Researcher: The target is the carboxypeptidase regulatory-like domain-containing protein from Pirellulaceae, possibly only one domain of it: MNRIWQSALALSAIACALWCGGCGSSEPPTGQVAGKVTYQGEPVTKGVVTFVNSETGIGASSELDSSGAYRIESVRAGDYQVAIQPPSAPSPEEMAEGAKAEKSPIPAKYHDPQASGLTATVNEGANTADFDVQ
The starting binder is a nanobody (VHH): QVQLVESGGGLVRTGGSLRLSCAASGSISGKNFVKWYRQAPGLQREWIATIFSGGGTIYASSVEGRFTGSRENEETVYLYLNNLEPEDTAVYYCEVEDYPIEEGYWGQGTQVTVSS

Predicted starting complex, target first:
């Protein structure tokens, strides 16, 4: 009566939990920016919020929604000049679908980031930037 | 009546360069902003650059460091496309926002095709 039980427990689970931190990272820090735009206390629901980095001249923009809110998902950290620009004119394709040009409700000085007097600082992570223009 | 004409598109290989131009025919009121967009087949229009009346420029992050805008005068701007990749294949449009009239004008577009 030969019972040979061979229990080979080969525990070769070498947990290689080496996380290579900081390797190959050259991406600048970024943040998300959200906020609202009002003109004389009323939401600005048409137009584009444009951020221009004061050092690099690189920008980001977002359209305003029906509540006067905007959101930009990835903006390099830094100091920005800001503009509230008119809505873009419809493209020829959009006009063929019935879109019509709309005018900005706010004064023209706010269309140019260098003339608007609006600024923001963007930090890594979440940022809120509200603008109440007059 | 203002008409815009984009030009300078064409077929280039990956890594190639093109110079696009946007020129107005007719009078513009003085100040304007020139915005460049592109649209690939089946995709939404993408803003890529703005050239302000004073010549300052901003760029979308997707083209940062590769595309450069410059203003020749109130009626003509250039967009230099460098280090082109197949993903840059699109029709490129300029739009002029004529400030302070707040009238917008579009060109017909110029095709850029980047082959691998």
Numbers count straight along each chain, not by an antibody scheme. Where does the nanobody sit?

Modeller: On a mostly greasy strand surface edged by polar loops. In CDR2, the binder's Phe52 rests on the target's Pro113, Ile58 on Val52 and Gly59, and Tyr59 pairs backbone to backbone with Gly59. In CDR3, Glu95 hydrogen-bonds to the backbone of Ala89, Glu97 lies against Pro86, and Glu102 reaches the backbone of Ser104. Phe33 in CDR1 covers His111 and Asp112. From the framework, Tyr37 hydrogen-bonds to Ser88, Glu64 forms a salt bridge with Arg76, and Trp106 holds the loop at Ala89 and Pro90. Every structure here, and every gain, loss or tie, is a computer's estimate, not a laboratory measurement.

Researcher: The first design pairs p.Gly56Leu in CDR2 with p.Glu97Leu in CDR3. What happens?

Modeller: Predicted affinity is higher, so both swaps enter the baseline. Gly56 has no steady target contact, whereas Leu56 rests on Ser54. Glu97 lies against Pro86; Leu97 touches Pro86, Pro87 and Ala89 only lightly. The binder's Lys35 also gains a hydrogen bond to Gln85. Removing a charge from beside proline and alanine may help, but the pair doesn't show which swap matters.

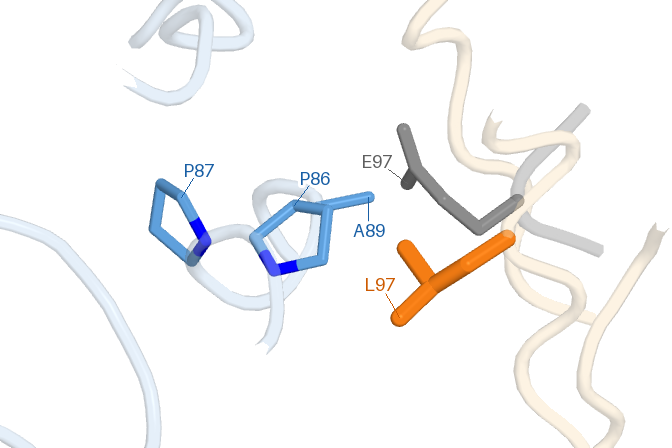
Close-up of p.Glu97Leu near the target's Pro86, Pro87 and Ala89, with the old side chain gray, the new one orange and target residues blue. Only one of the repeated predictions is pictured each time, with dashes for its possible hydrogen bonds; the discussion ignores those that don't recur across predictions.

Researcher: Next, p.Gly54Lys, also in CDR2. Does a long, charged side chain find a partner?

Modeller: The swap is predicted to be tolerated, ranking level with the baseline, which stays unchanged. Neither Gly54 nor Lys54 makes a steady contact with the target. The likely reason for the tie is simply that the new charge has no partner here.

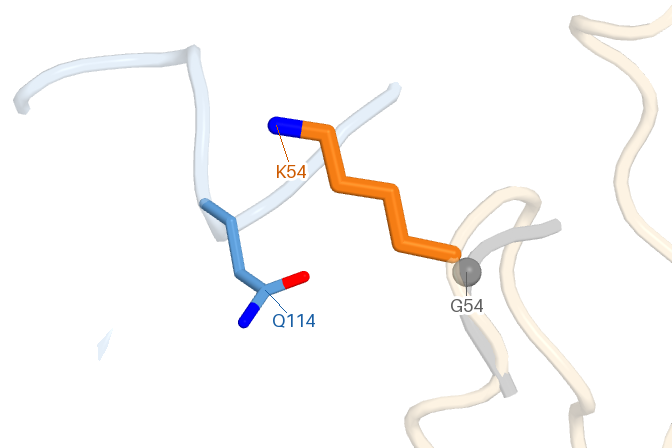
Close-up of p.Gly54Lys, with the target's Gln114 nearby.

Researcher: What about p.Phe52His, at the CDR2 position facing Val52 and Pro113?

Modeller: It is predicted to be strongly damaging, and the baseline keeps Phe52. Phe52 lies against both of those target residues. With His52 the model no longer settles on a reliable arrangement, so the new contacts can't be read. Histidine is more polar than phenylalanine, which probably suits this greasy patch less well.

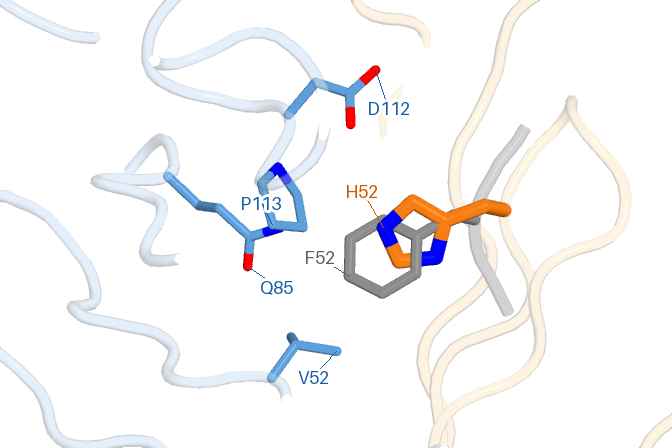
Close-up of p.Phe52His beside the target's Val52, Gln85, Asp112 and Pro113.

Researcher: Now two CDR3 swaps together, p.Leu97Met and p.Tyr99Phe. How do they fare?

Modeller: They are predicted to be harmless as a pair, with no real change in rank, and neither is carried forward. Met97 settles more firmly on Pro86 than Leu97 does, while Phe99 stays against His111, just as Tyr99 does. Both swaps keep the general character of the side chain, which may be why little changes.

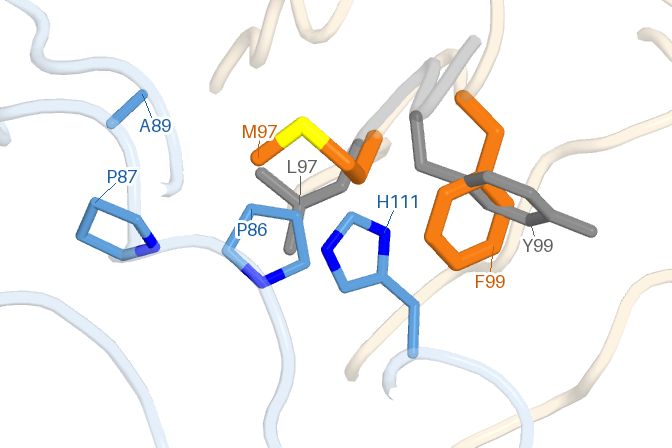
Close-up of p.Leu97Met and p.Tyr99Phe near the target's Pro86, Pro87, Ala89 and His111.

Researcher: Back to position 52 with p.Phe52Val, joined by p.Tyr105Met in CDR3. Does a smaller greasy residue serve?

Modeller: Predicted binding is weaker, and the baseline stands. Val52 only grazes Pro113 and Gln114, losing Phe52's hold on the target's Val52. Met105 touches Ala89 as lightly as Tyr105 does. Elsewhere, Ile58 loses Gly57 and Gly59, though Leu97 gains Pro86. Valine is probably too small to cover what phenylalanine covers, but the second swap leaves some doubt.

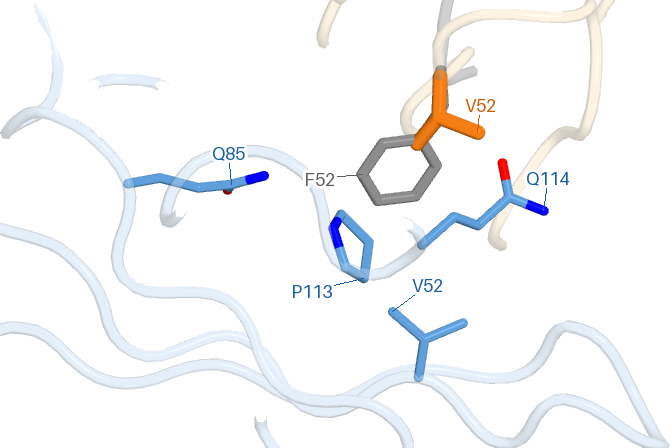
Close-up of p.Phe52Val near the target's Val52, Gln85, Pro113 and Gln114.

Researcher: Then p.Glu95Met with p.Leu97Ile, both in CDR3. Can position 95 do without its charge?

Modeller: This design ranks lower, so Glu95 and Leu97 remain. Glu95 rests on Ser88 and hydrogen-bonds to the backbone of Ala89; Met95 touches Ala89 but can't make that bond through its side chain. Ile97 does sit against Pro86. Losing the hydrogen bond is a plausible cause, though Trp47 also leaves Gly59 and the two swaps aren't separated.

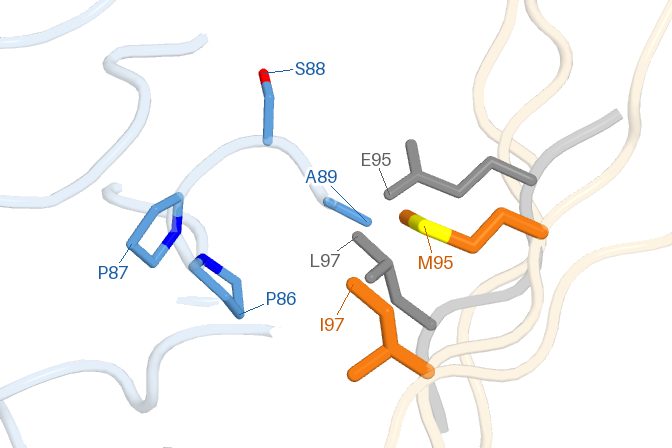
Close-up of p.Glu95Met and p.Leu97Ile near the target's Pro86, Pro87, Ser88 and Ala89.

Researcher: What do two aromatic-for-aromatic swaps do: p.Phe33Tyr in CDR1 and p.Tyr105Trp in CDR3?

Modeller: Predicted affinity is essentially unchanged, and the baseline keeps Phe33 and Tyr105. Phe33 lies on His111, while Tyr33 moves to Gln85. Trp105 brushes Ala89 just as Tyr105 does. One contact appears to replace another at position 33, with little net effect.

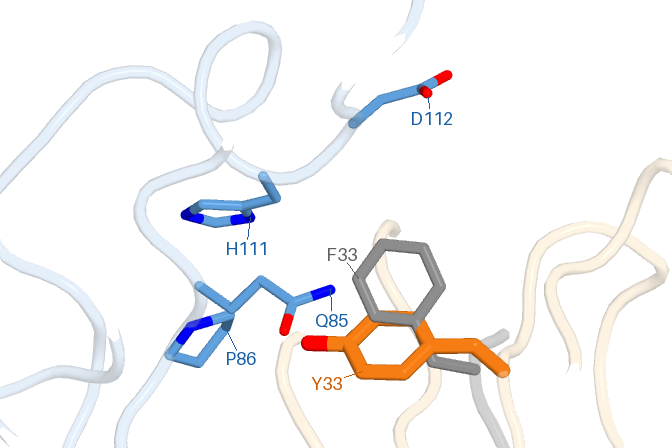
Close-up of p.Phe33Tyr near the target's Gln85, Pro86, His111 and Asp112.

Researcher: In CDR2, p.Leu56Asn and p.Thr57His put two polar side chains side by side. Is that acceptable?

Modeller: No, the pair is predicted to be severely harmful, and Leu56 and Thr57 stay. Leu56 rests on Ser54 and Thr57 lightly touches Gly57. The modelled complex loses its dependable placement with Asn56 and His57, so no new contacts can be trusted. Giving up greasy surface at position 56 may contribute, but the damage can't be assigned to either swap.

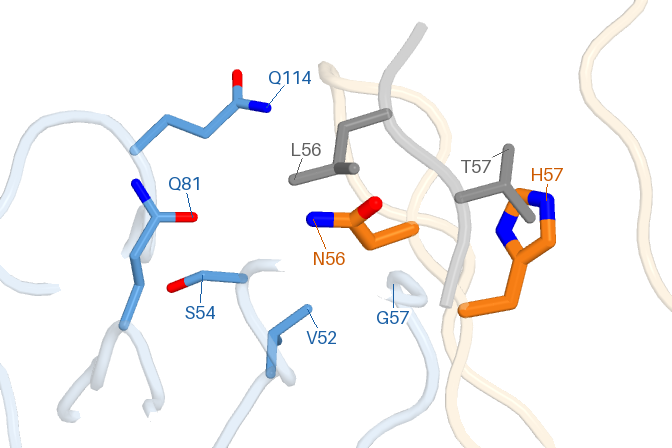
Close-up of p.Leu56Asn and p.Thr57His near the target's Val52, Ser54, Gly57, Gln81 and Gln114.

Researcher: And p.Tyr99Phe by itself?

Modeller: It is predicted to be tolerated, with a rank close to the baseline's, and Tyr99 stays. Tyr99 lies against His111; Phe99 does too, and adds Asp112. The aromatic ring seems to do the work here, with the hydroxyl dispensable.

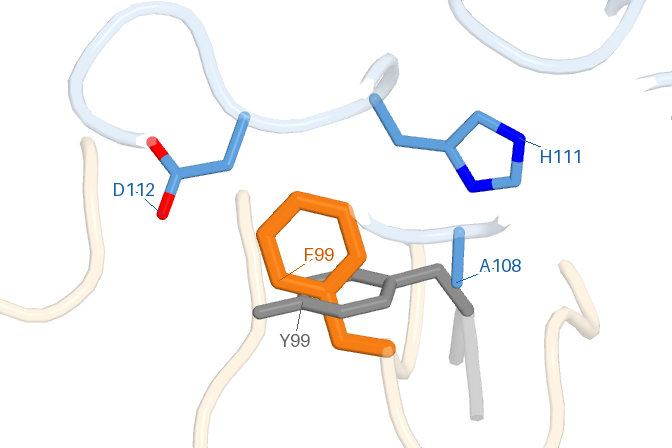
Close-up of p.Tyr99Phe near the target's Ala108, His111 and Asp112.

Researcher: How about p.Ile101Leu, further along CDR3?

Modeller: Predicted binding holds about level, and the baseline keeps Ile101. Ile101 just grazes Lys103, and Leu101 has no steady contact at all. With so little contact to lose, a neutral result is unsurprising.

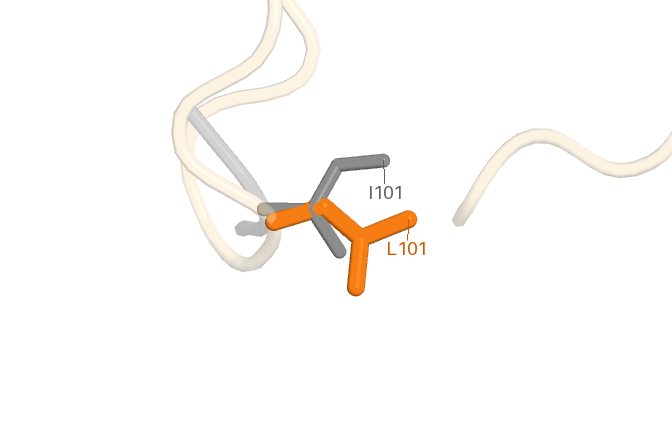
Close-up of p.Ile101Leu, with no target residue close enough to be drawn.

Researcher: Position 33 again, with p.Phe33Gln, alongside p.Tyr105Met. Does a polar side chain work in CDR1?

Modeller: The pair is predicted to be harmless, neither gaining nor losing appreciably, so the baseline is unchanged. Phe33 covers His111, whereas Gln33 hydrogen-bonds to Gln85. Met105 rests on Ala89 more firmly than Tyr105. Asp98 gains a hydrogen bond to His111, but Tyr99 leaves that residue and Ile58 leaves Gly59. These gains and losses may roughly cancel.

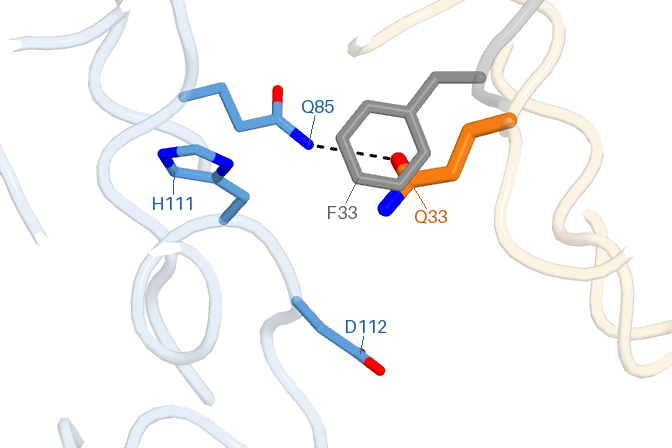
Close-up of p.Phe33Gln near the target's Gln85, His111 and Asp112.

Researcher: Consider p.Glu102Gln, a CDR3 swap that removes a charge but keeps the size. What is the effect?

Modeller: It is predicted to be advantageous, and Gln102 joins the baseline. Glu102 lies on Lys103 and its side chain bonds to the backbone of Ser104. Gln102 keeps both contacts, adds Pro86 and Ser104 to its packing, and forms a hydrogen bond from its own backbone to Lys103. The broader contact may explain the gain, even though Phe33 trades His111 for Pro86 and Lys35 loses Gln85.

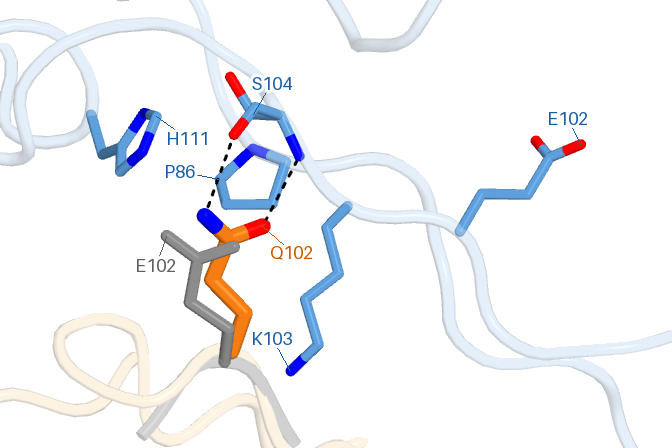
Close-up of p.Glu102Gln near the target's Pro86, Glu102, Lys103, Ser104 and His111.

Researcher: Now p.Ile58Ala in CDR2, where a large side chain meets Val52, Gly57, Ile58 and Gly59.

Modeller: Predicted binding is stronger, and Ala58 is carried forward. Ala58 keeps only Val52 of those four contacts. Tyr59 gains Gly57, but Phe52 loses Val52. On contacts alone this looks like a loss, so they don't explain the improvement.

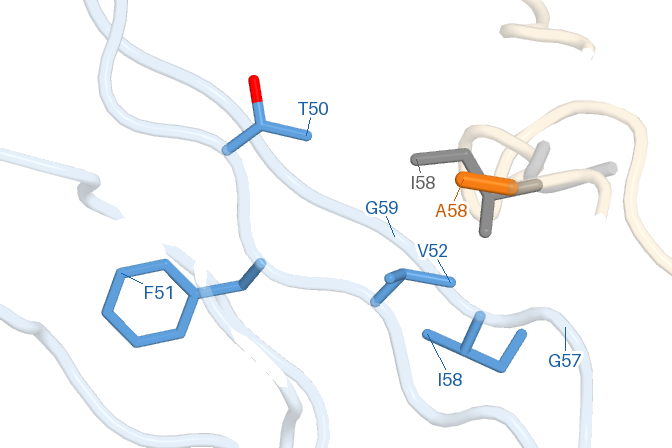
Close-up of p.Ile58Ala near the target's Thr50, Phe51, Val52, Gly57, Ile58 and Gly59.

Researcher: Does p.Gly104Trp in CDR3 benefit from so much added surface?

Modeller: It ranks about even with the baseline, which keeps Gly104. Gly104 only brushes Ala89, while Trp104 covers Pro86, Ala89 and Ala101. Phe33 and Phe52 gain contacts too. Against that, Tyr37 loses its hydrogen bond to Ser88, Trp47 leaves Gly59 and Leu56 leaves Ser54, which probably offsets the added surface.

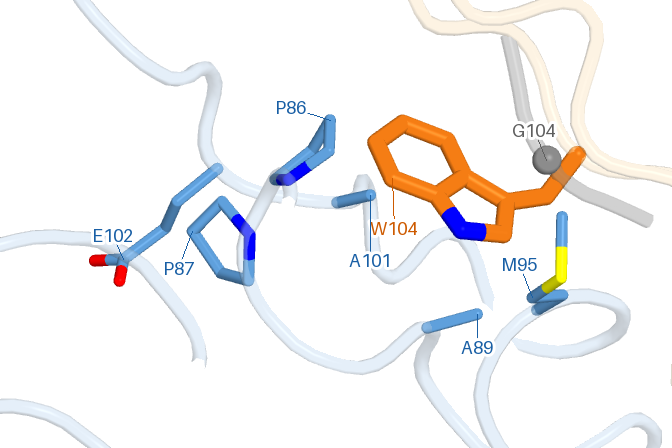
Close-up of p.Gly104Trp near the target's Pro86, Pro87, Ala89, Met95, Ala101 and Glu102.

Researcher: What if p.Ala58Ile restores the larger residue, together with p.Ile101Ser?

Modeller: Predicted affinity is lower, so Ala58 and Ile101 stay. Ile58 regains Gly57 and Gly59 beside Val52, yet the design loses ground. Ser101 keeps the backbone hydrogen bond to Lys103. The result agrees with the earlier preference for alanine at 58, but Ser101 could share the blame.

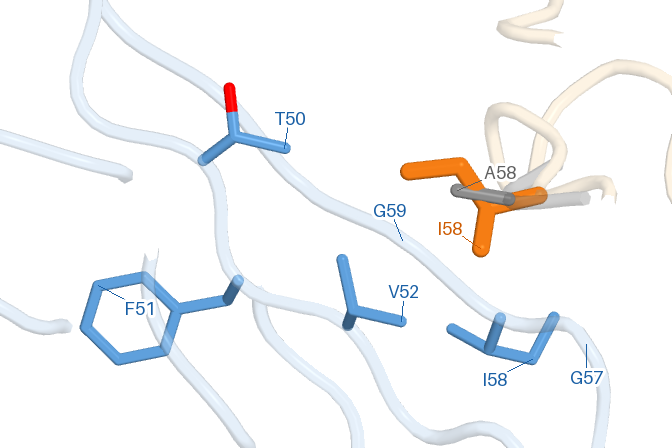
Close-up of p.Ala58Ile near the target's Thr50, Phe51, Val52, Gly57, Ile58 and Gly59.

Researcher: And p.Phe33Ser in CDR1 with p.Ile101Asp in CDR3?

Modeller: Together they are predicted to be helpful, and both enter the baseline. Phe33 lies on Gln85 and Pro86; Ser33 hydrogen-bonds to Gln85 instead. Asp101 keeps the backbone bond to Lys103, and its negative charge may suit that lysine. Phe52 also gains Thr50 and Ala83, and Trp47 gains Ser61. The two contributions remain unseparated.

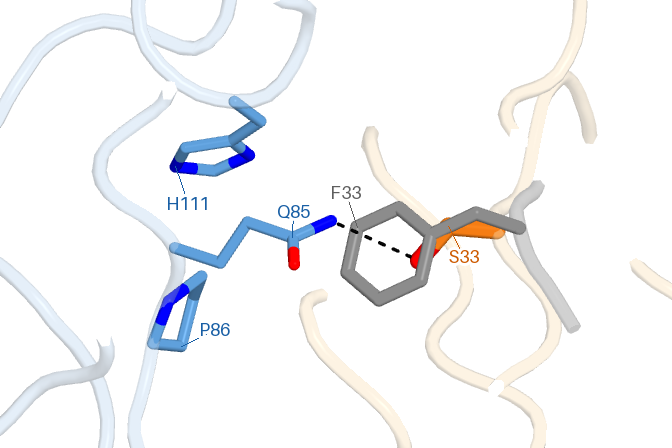
Close-up of p.Phe33Ser near the target's Gln85, Pro86 and His111.

Researcher: Which design is best overall, and what does it carry?

Modeller: This last one, with Ser33, Leu56, Ala58, Leu97, Asp101 and Gln102. Its predicted affinity is far higher than the starting design's: QVQLVESGGGLVRTGGSLRLSCAASGSISGKNSVKWYRQAPGLQREWIATIFSGGLTAYASSVEGRFTGSRENEETVYLYLNNLEPEDTAVYYCEVLDYPDQEGYWGQGTQVTVSS

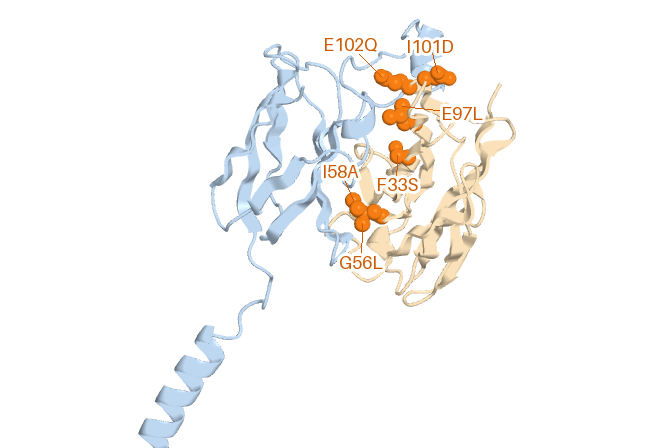
The whole final complex, with the target pale blue, the binder pale orange and the side chains that differ from the start as orange spheres.

Researcher: So what does this target want from a binder?

Modeller: The predictions favor a large, greasy aromatic at 52, over the target's Thr50, Ala83 and Pro113; both histidine and the smaller valine do worse, the latter in a pair. Leucine looks useful at 56, and alanine beats isoleucine at 58, so more contact isn't always better. Glu95 is worth keeping for its hydrogen bonds at Ser88 and Ala89, though its replacement is tested only in a pair. Near Pro86, an uncharged greasy residue at 97 seems suitable.

By Lys103 and Ser104, glutamine at 102 is the clearest gain, and aspartate at 101 is promising but not isolated. Position 33 accepts aromatic or polar residues, with serine in the best design. Position 99 needs only its aromatic ring, as far as these swaps show. Tyr37, Glu64 and Trp106 hold Ser88, Arg76 and Ala89 in the final model, but no swap tests them. What to avoid is polar replacements at 52, the Asn56 and His57 pair, and bulk added at 104 in the hope that surface alone will pay.